# Mutating a nanobody against an archaeal HTH OST-type domain

The starting design is a 121-residue nanobody that sits against a mostly helical face of an HTH OST-type domain-containing protein from a Candidatus Bathyarchaeota archaeon.

Target sequence: MIGAYAIQAALADGATSTFLSYQRAVQPALPSAPSFEELQRATFRDMVKEAYKALKAEGVKDRQMCDGQIFMWLHDAYGFKASRADFKRMLIRAAEEDPEIQVSRDRSGILYVKVRSR

Starting nanobody: QVQLQESGGGLVQPGGSLRLSCAASGRTLSSNPMSWFRQAPGKEREFVAVAFSGGGSTFYADSVQGRFTVSRDDAKNTVYLQMNSLKPEDTAVYYCAIIRGIRGGRPSRYWGQGTQVTVSA

Predicted structure:
């Protein structure tokens, strides 16, 4: 699996330079294998689920599962870096791709995350 | 109540390779991410790599991308770190870890005792 560096680079350094390094690392996938971009998005979905699971296990409530809380957990856990805007876009996309991930937005524009089993 | 034991460290020349292992005991780890951290003398412990459960997703620090590969064998409750193209800057004590929960708003971890990796020019 290639994914972690390219996702981290895309999330941490902004789009232009990081994207070019990322594009150069990608190899054509076999027809039945996921693309490098799909692997990157799968890694992010795993990260969100693990953050949510850890926070829930320690008593954090759904009303506290905001984008900032998830981001800070990922930053503290793995050194994850992204702009707030990029992170929000990634959360929205993760929810579109994975029915276990639900994202809602409040009137202030804050995103809230819920992860369901099944 | 998890015990983590690293092994496989040693002395290696720049450009060389090492493979670290971390065996876990005390509970099944198949549902938990398994991570590697390192601490060089005089520095804070820093994240190296994580293997997520349930799918083989991995994530790496920028400094090791392309050179290190993390993998796991859940049947043996063991995580591995294949380290290639080693540089003197990789010299550190390497720790494996799993997340226990949150303490003071930060992830808390069970830690292993560490294994020394020395890359000497």
């Amino acid at each position: 699996m290639i994914g972690a560096y390219a996702i981290q680079a895309a999330l941490a350094d902004g789009a232009t330079s990081t994207f070019l390094s990322y594009q150069r690392a990608v190899q054509p996938a076999l027809p039945s294998a996921p693309s490098f971009e799909e692997l990157q998005r799968a890694t992010f979905r795993d990260m969100v689920k693990e953050a949510y699971k850890a926070l829930k296990a320690e008593g954090v409530k759904d009303r506290q599962m905001c984008d900032g809380q998830i981001f800070m957990w990922l930053h503290d856990a793995y050194g994850f870096k992204a702009s707030r805007a990029d992170f929000k876009r990634m959360l929205i996309r993760a929810a579109e791709e994975d029915p276990e991930i639900q994202v809602s937005r409040d009137r202030s524009g804050i995103l809230y995350v819920k992860v369901r089993s099944r | 109540q998890v015990q983590l034991q690293e092994s496989g460290g040693g002395l290696v020349q720049p450009g060389g390779s090492l493979r670290l292992s971390c065996a876990a005991s005390g509970r099944t780890l198949s549902s938990n991410p398994m991570s590697w951290f390192r601490q060089a003398p005089g520095k804070e412990r820093e994240f190296v790599a994580v293997a997520f459960s349930g799918g083989g997703s991995t994530f790496y620090a920028d400094s090791v991308q392309g050179r290190f590969t993390v993998s796991r064998d859940d049947a043996k409750n063991t995580v591995y770190l294949q380290m290639n193209s080693l540089k003197p800057e990789d010299t550190a004590v390497y720790y494996c870890a799993i997340i226990r929960g949150i303490r003071g708003g930060r992830p808390s971890r069970y830690w292993g005792q560490g294994t020394q990796v020395t890359v000497s020019a």

Residues are numbered sequentially along each chain, not by an antibody scheme. Every structure here is computed, and every gain, loss or tie is an estimate rather than a measurement.

The nanobody's CDR1 loop meets target E50 and K53. CDR2 covers target T43, D46 and M47 and, with framework residue F47, gathers around target Y78. CDR3 reaches target L55, E58, W73, D76 and A77. Each round mutates the working design, the best nanobody so far, and is compared with it.

## Round 1: I to V at position 102

What does trimming one carbon from this CDR3 side chain do? Predicted affinity rises. The isoleucine lies against target L55, E58 and W73, while the valine keeps the first two and trades W73 for A54. The nanobody resettles, and its S57 no longer rests on target T43. A smaller hydrophobic group may let the loop fit more comfortably. The mutation is kept.

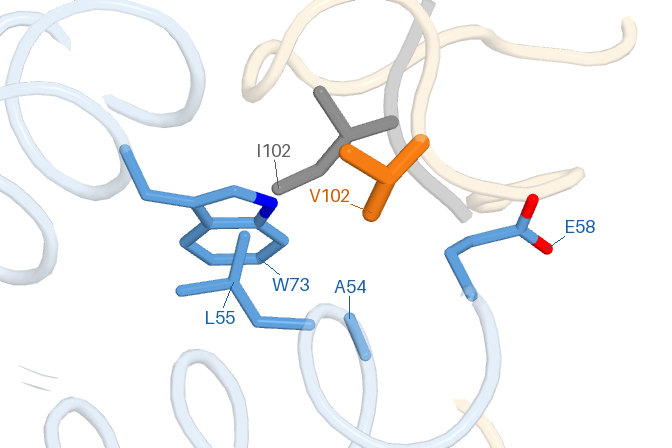
I to V at position 102 beside target A54, L55, E58 and W73, with the old side chain gray, the new one orange and target residues blue. Throughout, dashed lines are the polar contacts of just the one model drawn; the discussion ignores those that don't recur across predictions.

## Round 2: N to E at position 32, P to A at position 33

How do these neighboring CDR1 mutations fare? Computed binding goes up. Nanobody N32 has no lasting contact, whereas E32 grazes the oppositely charged target K53. The alanine, like the proline, rests on target E50. As the nanobody moves, its S57 regains target T43 and adds a backbone hydrogen bond with D46. Its I99 reaches target A77, and its V102 leaves A54. Charge pairing or a freer backbone could be responsible. Both mutations carry forward.

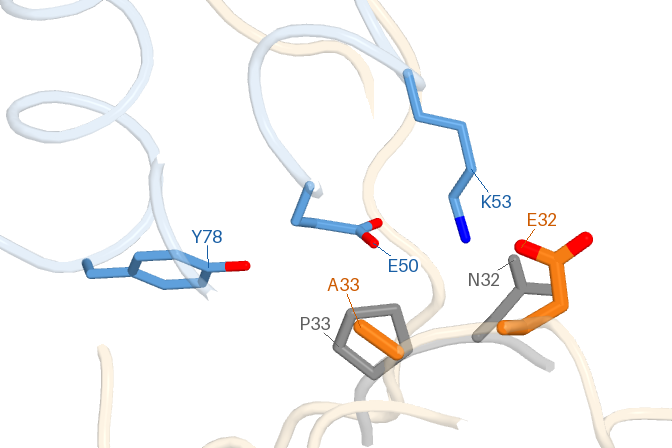
N to E at position 32 and P to A at position 33, with target E50, K53 and Y78.

## Round 3: I to V at position 99

What if this CDR3 isoleucine is shortened too? Predicted affinity decreases. Nanobody I99 touches target W73, A77 and Y78, but valine reaches only the first two. The extra carbon probably helps fill this hydrophobic patch, and isoleucine stays.

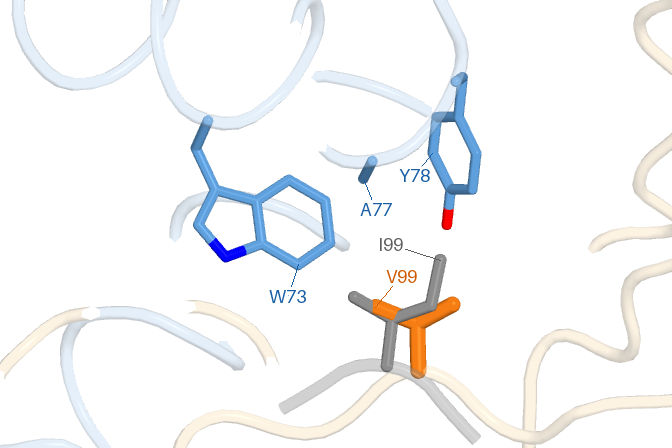
I to V at position 99, with target W73, A77 and Y78.

## Round 4: S to Q at position 31, F to L at position 59

What comes of a longer polar residue in CDR1 and an aliphatic one in CDR2? Predicted affinity falls sharply. Nanobody residue 31 keeps its backbone hydrogen bond to target K53. However, F59 spans target T43, M47 and Y78, and leucine holds only T43. In the altered pose, nanobody V50 and I99 also lose target Y78, and I99 loses A77. The missing ring is the likelier cause, though the glutamine may contribute. Neither is kept.

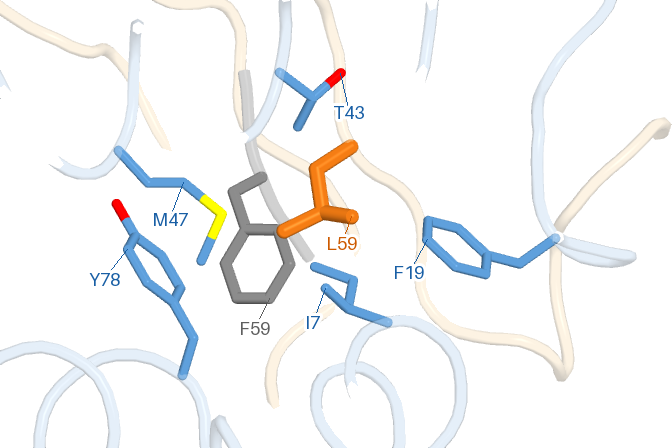
F to L at position 59, with target I7, F19, T43, M47 and Y78.

## Round 5: R to Q at position 106, R to L at position 109

What happens when both CDR3 arginines become neutral? Computed binding goes down steeply. In the working design, R106 brushes target D76 and R109 hydrogen-bonds to that residue's backbone. The variant cannot be placed reliably on the target, so its contacts offer no explanation and neither mutation can be singled out. Both are discarded.

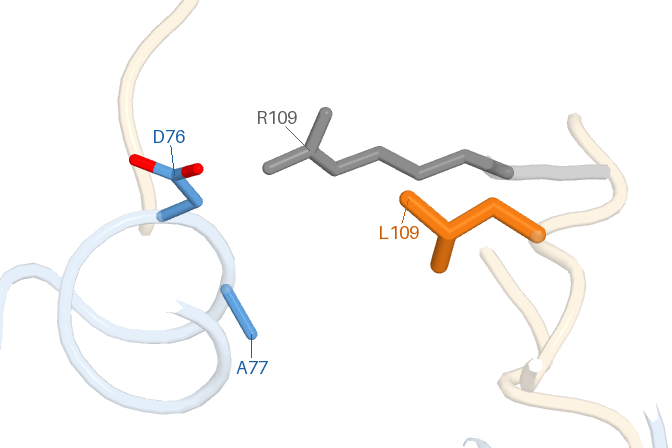
R to L at position 109 near target D76 and A77, with the variant laid onto the working design's pose.

## Round 6: S to D at position 53

How does a negative charge in CDR2 affect the design? Predicted affinity decreases greatly. The serine lightly touches target K53, but the aspartate ends up near target E50, where like charges probably repel. The nanobody shifts: its V102 gains target A54, its I99 loses A77 and Y78, and its R109 loses the bond to D76. Serine remains.

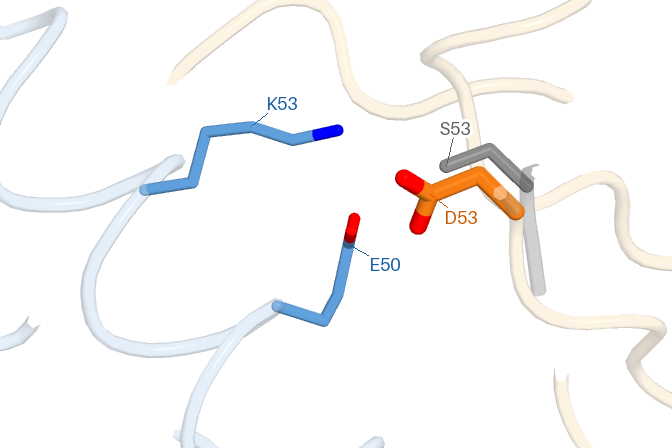
S to D at position 53, with target E50 and K53.

## Round 7: R to L at position 100, P to M at position 107

What do these two hydrophobic replacements in CDR3 bring? They bring a large fall in predicted affinity. Nanobody R100 skims target A54, E58 and W73, while leucine finds no regular partner. P107 lies against target W73, D76 and A77, and methionine misses A77. With the nanobody repositioned, its I99 also leaves target A77 and Y78. Losing a positive charge near target E58, or proline's rigidity, might explain the result. The pair is dropped.

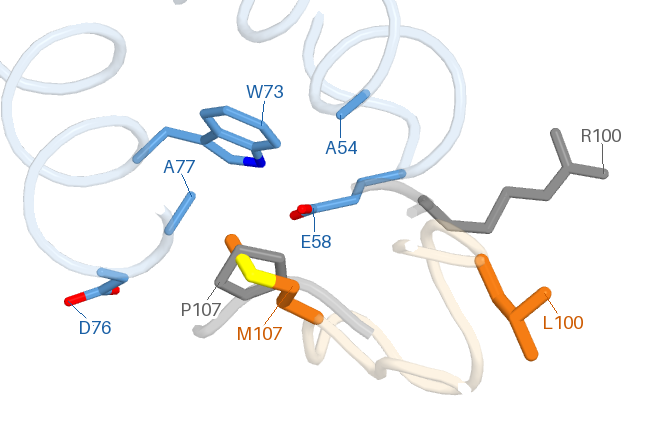
R to L at position 100 and P to M at position 107, with target A54, E58, W73, D76 and A77.

## Round 8: S to F at position 31, G to R at position 56

What is the effect of adding bulk to both CDR1 and CDR2? Computed binding goes far down. Nanobody S31's backbone bond to target K53 and G56's faint contact with D46 vanish, and neither new residue engages steadily. The nanobody moves, so its A33 leaves target E50 and its F59 leaves T43. Its S57 swaps a backbone bond with target D46 for packing, and its V102 gains A54. Either large side chain may disturb its loop, and both are rejected.

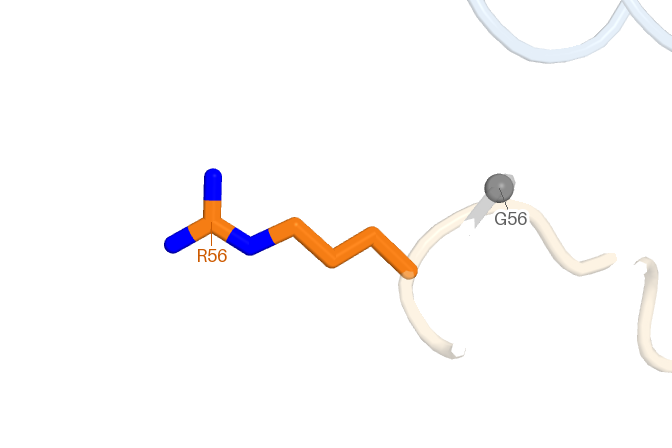
G to R at position 56, with the old nanobody laid onto the new pose and no target residue near enough to draw.

## Round 9: A to P at position 33, V to F at position 102

What if proline returns to CDR1 while CDR3 gains an aromatic ring? Predicted affinity falls a long way. In the working design, A33 meets target E50 and V102 meets L55 and W73. The variant has no dependable modelled position, so stiffening or crowding can only be guessed at. Alanine and valine stay.

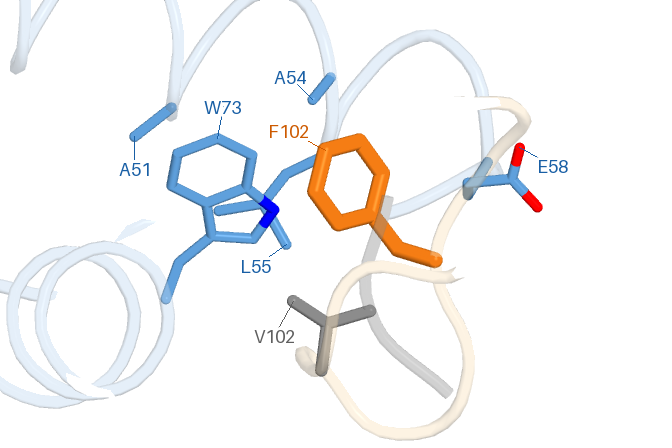
V to F at position 102 near target A51, A54, L55, E58 and W73, with the variant laid onto the working design's pose.

## Round 10: G to Y at position 101

How does the design respond when this CDR3 glycine gains a large side chain? Predicted affinity decreases markedly. The glycine forms a backbone-to-backbone hydrogen bond with target A54. Tyrosine instead bonds to target E50 and lies along K53, A54 and A57. The nanobody is displaced: its R109 gains target A77, but its A33 loses E50 and its I99 loses A77 and Y78. The new contacts seem to cost more than they return, so glycine is retained.

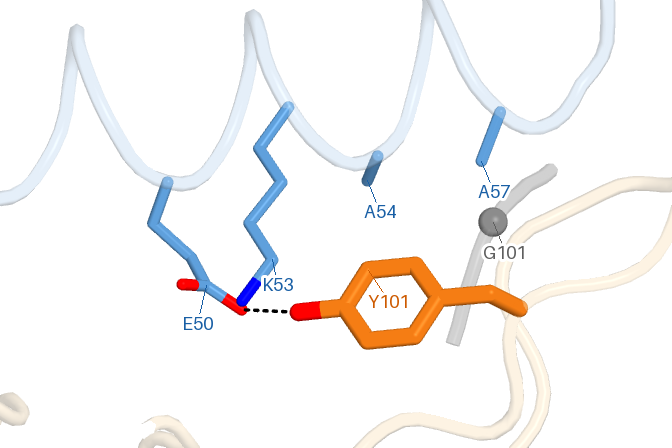
G to Y at position 101 near target E50, K53, A54 and A57, with the old nanobody laid onto the new pose.

## Round 11: R to G at position 109

What follows from removing this CDR3 side chain altogether? Predicted affinity increases greatly. The arginine's hydrogen bond to the backbone of target D76 disappears, and glycine makes no persistent contact. The interface rearranges, with nanobody V102 gaining target D76 and A77, while I99 gives up A77 and Y78 and P107 gives up W73. Glycine's flexibility may let the loop seat itself better, something the leucine of round 5 would not offer. This becomes the working design.

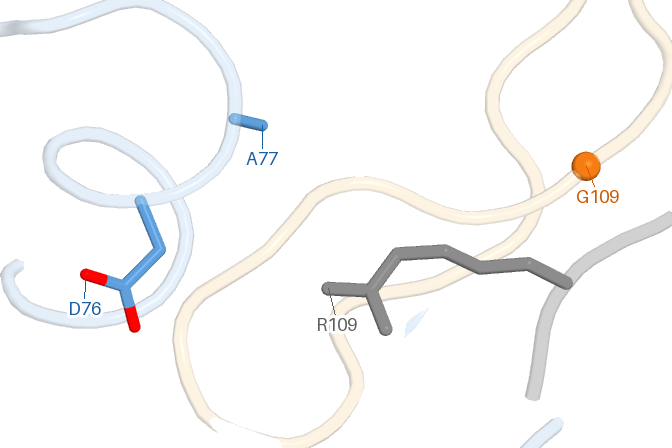
R to G at position 109, with target D76 and A77.

## Round 12: F to H at position 59

What does a smaller, more polar ring do in CDR2? Computed binding goes down. Phenylalanine covers target T43, M47 and Y78, but histidine keeps only M47. Like leucine in round 4, it misses target Y78, suggesting that this site needs a broad nonpolar ring. Phenylalanine stays.

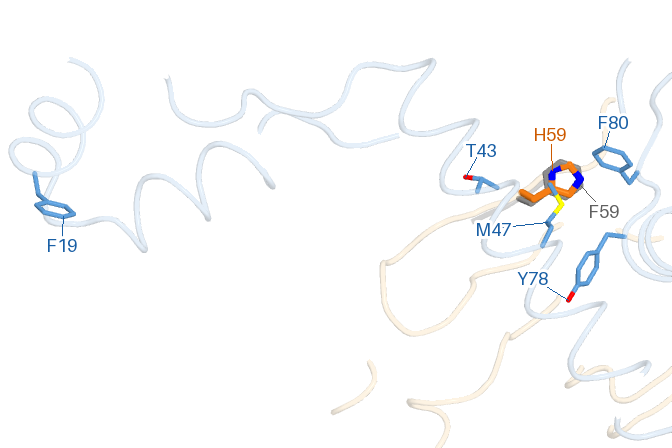
F to H at position 59, with target F19, T43, M47, Y78 and F80.

## Round 13: G to H at position 105

What about histidine at this CDR3 position? Predicted affinity is essentially unchanged. Where glycine only brushes target D76, histidine leans on it and forms a hydrogen bond. Meanwhile nanobody S57 loses its hydrogen bond to target T43, which may cancel the gain. The working design keeps glycine.

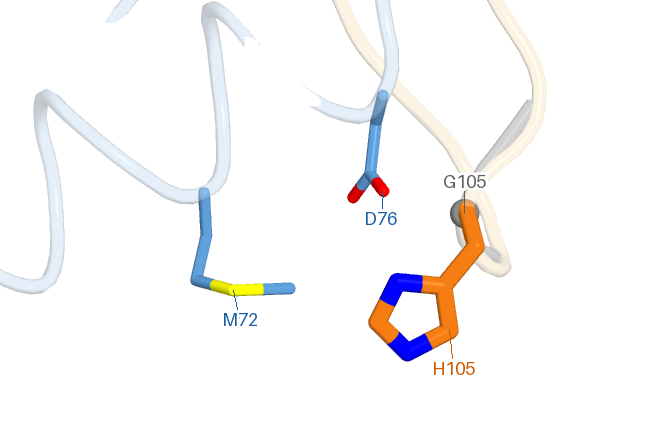
G to H at position 105 near target M72 and D76, with the old nanobody laid onto the new pose.

## Round 14: A to G at position 33, V to I at position 102

What results from taking a carbon from CDR1 and adding one to CDR3? Predicted affinity falls substantially. Nanobody A33 rests on target E50, which glycine hardly reaches. Isoleucine touches the same target residues as valine: W73, D76 and A77. The contacts point to the lost methyl group, but isoleucine also trails valine in round 1, so both may matter. Neither carries forward.

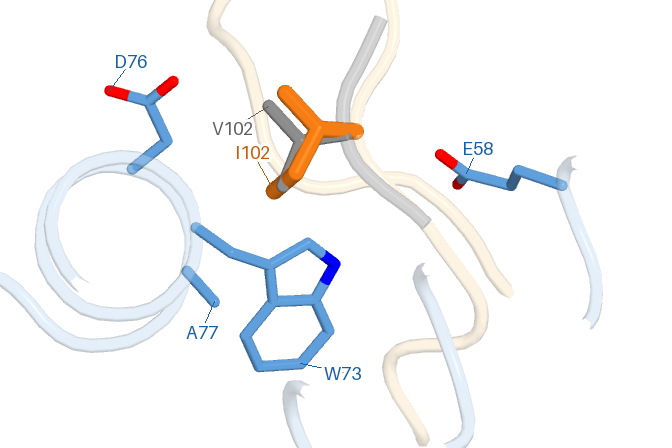
V to I at position 102, with target E58, W73, D76 and A77.

## Round 15: V to F at position 102, S to D at position 108

How does CDR3 take an aromatic ring together with an acid? Predicted affinity decreases. Phenylalanine retains valine's contacts with target W73, D76 and A77, and nanobody residue 108 has no stable contact in either form. The contacts therefore do not explain the loss. Both mutations are set aside.

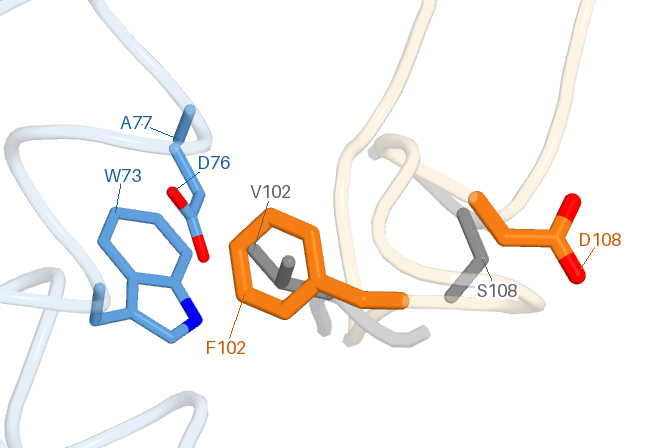
V to F at position 102 and S to D at position 108 near target W73, D76 and A77, with the old nanobody laid onto the new pose.

## Round 16: I to D at position 99

What happens when this hydrophobic CDR3 residue becomes charged? Computed binding goes down heavily. Isoleucine sits against target W73, whereas aspartate merely grazes target K53. The nanobody changes position, and although its R100 gains target A77, its V102 loses W73 and A77. A carboxylate probably suits this nonpolar patch poorly. Isoleucine is kept.

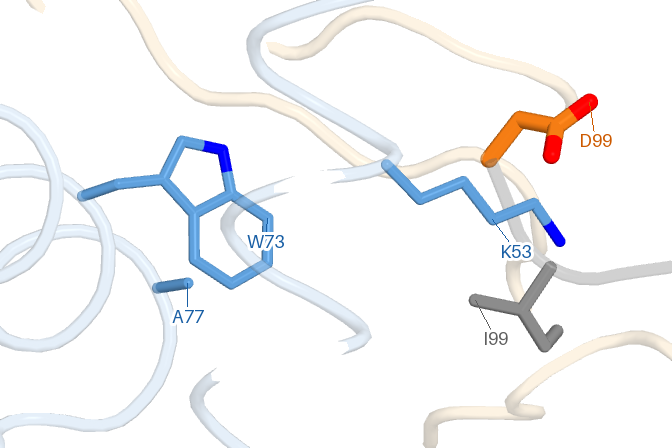
I to D at position 99, with target K53, W73 and A77.

## The resulting design

The best design overall comes from round 11, with a confidently modelled interface and a predicted affinity far above the start. It carries N to E at position 32, P to A at position 33, I to V at position 102 and R to G at position 109.

Final nanobody: QVQLQESGGGLVQPGGSLRLSCAASGRTLSSEAMSWFRQAPGKEREFVAVAFSGGGSTFYADSVQGRFTVSRDDAKNTVYLQMNSLKPEDTAVYYCAIIRGVRGGRPSGYWGQGTQVTVSA

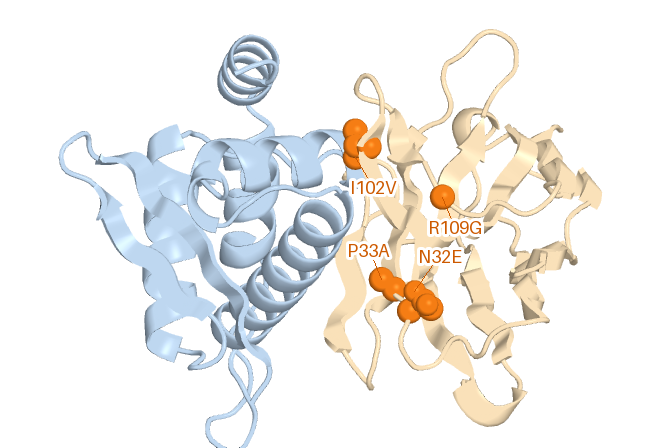
The whole final complex, with the target pale blue, the nanobody pale orange and side chains that differ from the start as orange spheres.

## What this target wants from a binder

The predictions favor a hydrophobic cluster around target M47 and Y78. Nanobody F52 and F59 touch both, while F47 and V50 add to the cover of Y78. Of these, only position 59 is varied, and phenylalanine does best there. Nearby, nanobody S57 hydrogen-bonds to target T43 and D46, and a small A33 rests on target E50.

Around target W73, D76 and A77, the predictions favor branched nonpolar residues in CDR3: isoleucine at position 99 and the smaller valine at 102. They also favor glycine at 109, apparently for the loop arrangement it allows.

They disfavor an acid at nanobody position 53, near target E50, a shorter or charged residue at 99, and a bulky one at 101. Added contacts alone do not raise predicted affinity, so each mutation should also be judged by what it does to the rest of the interface.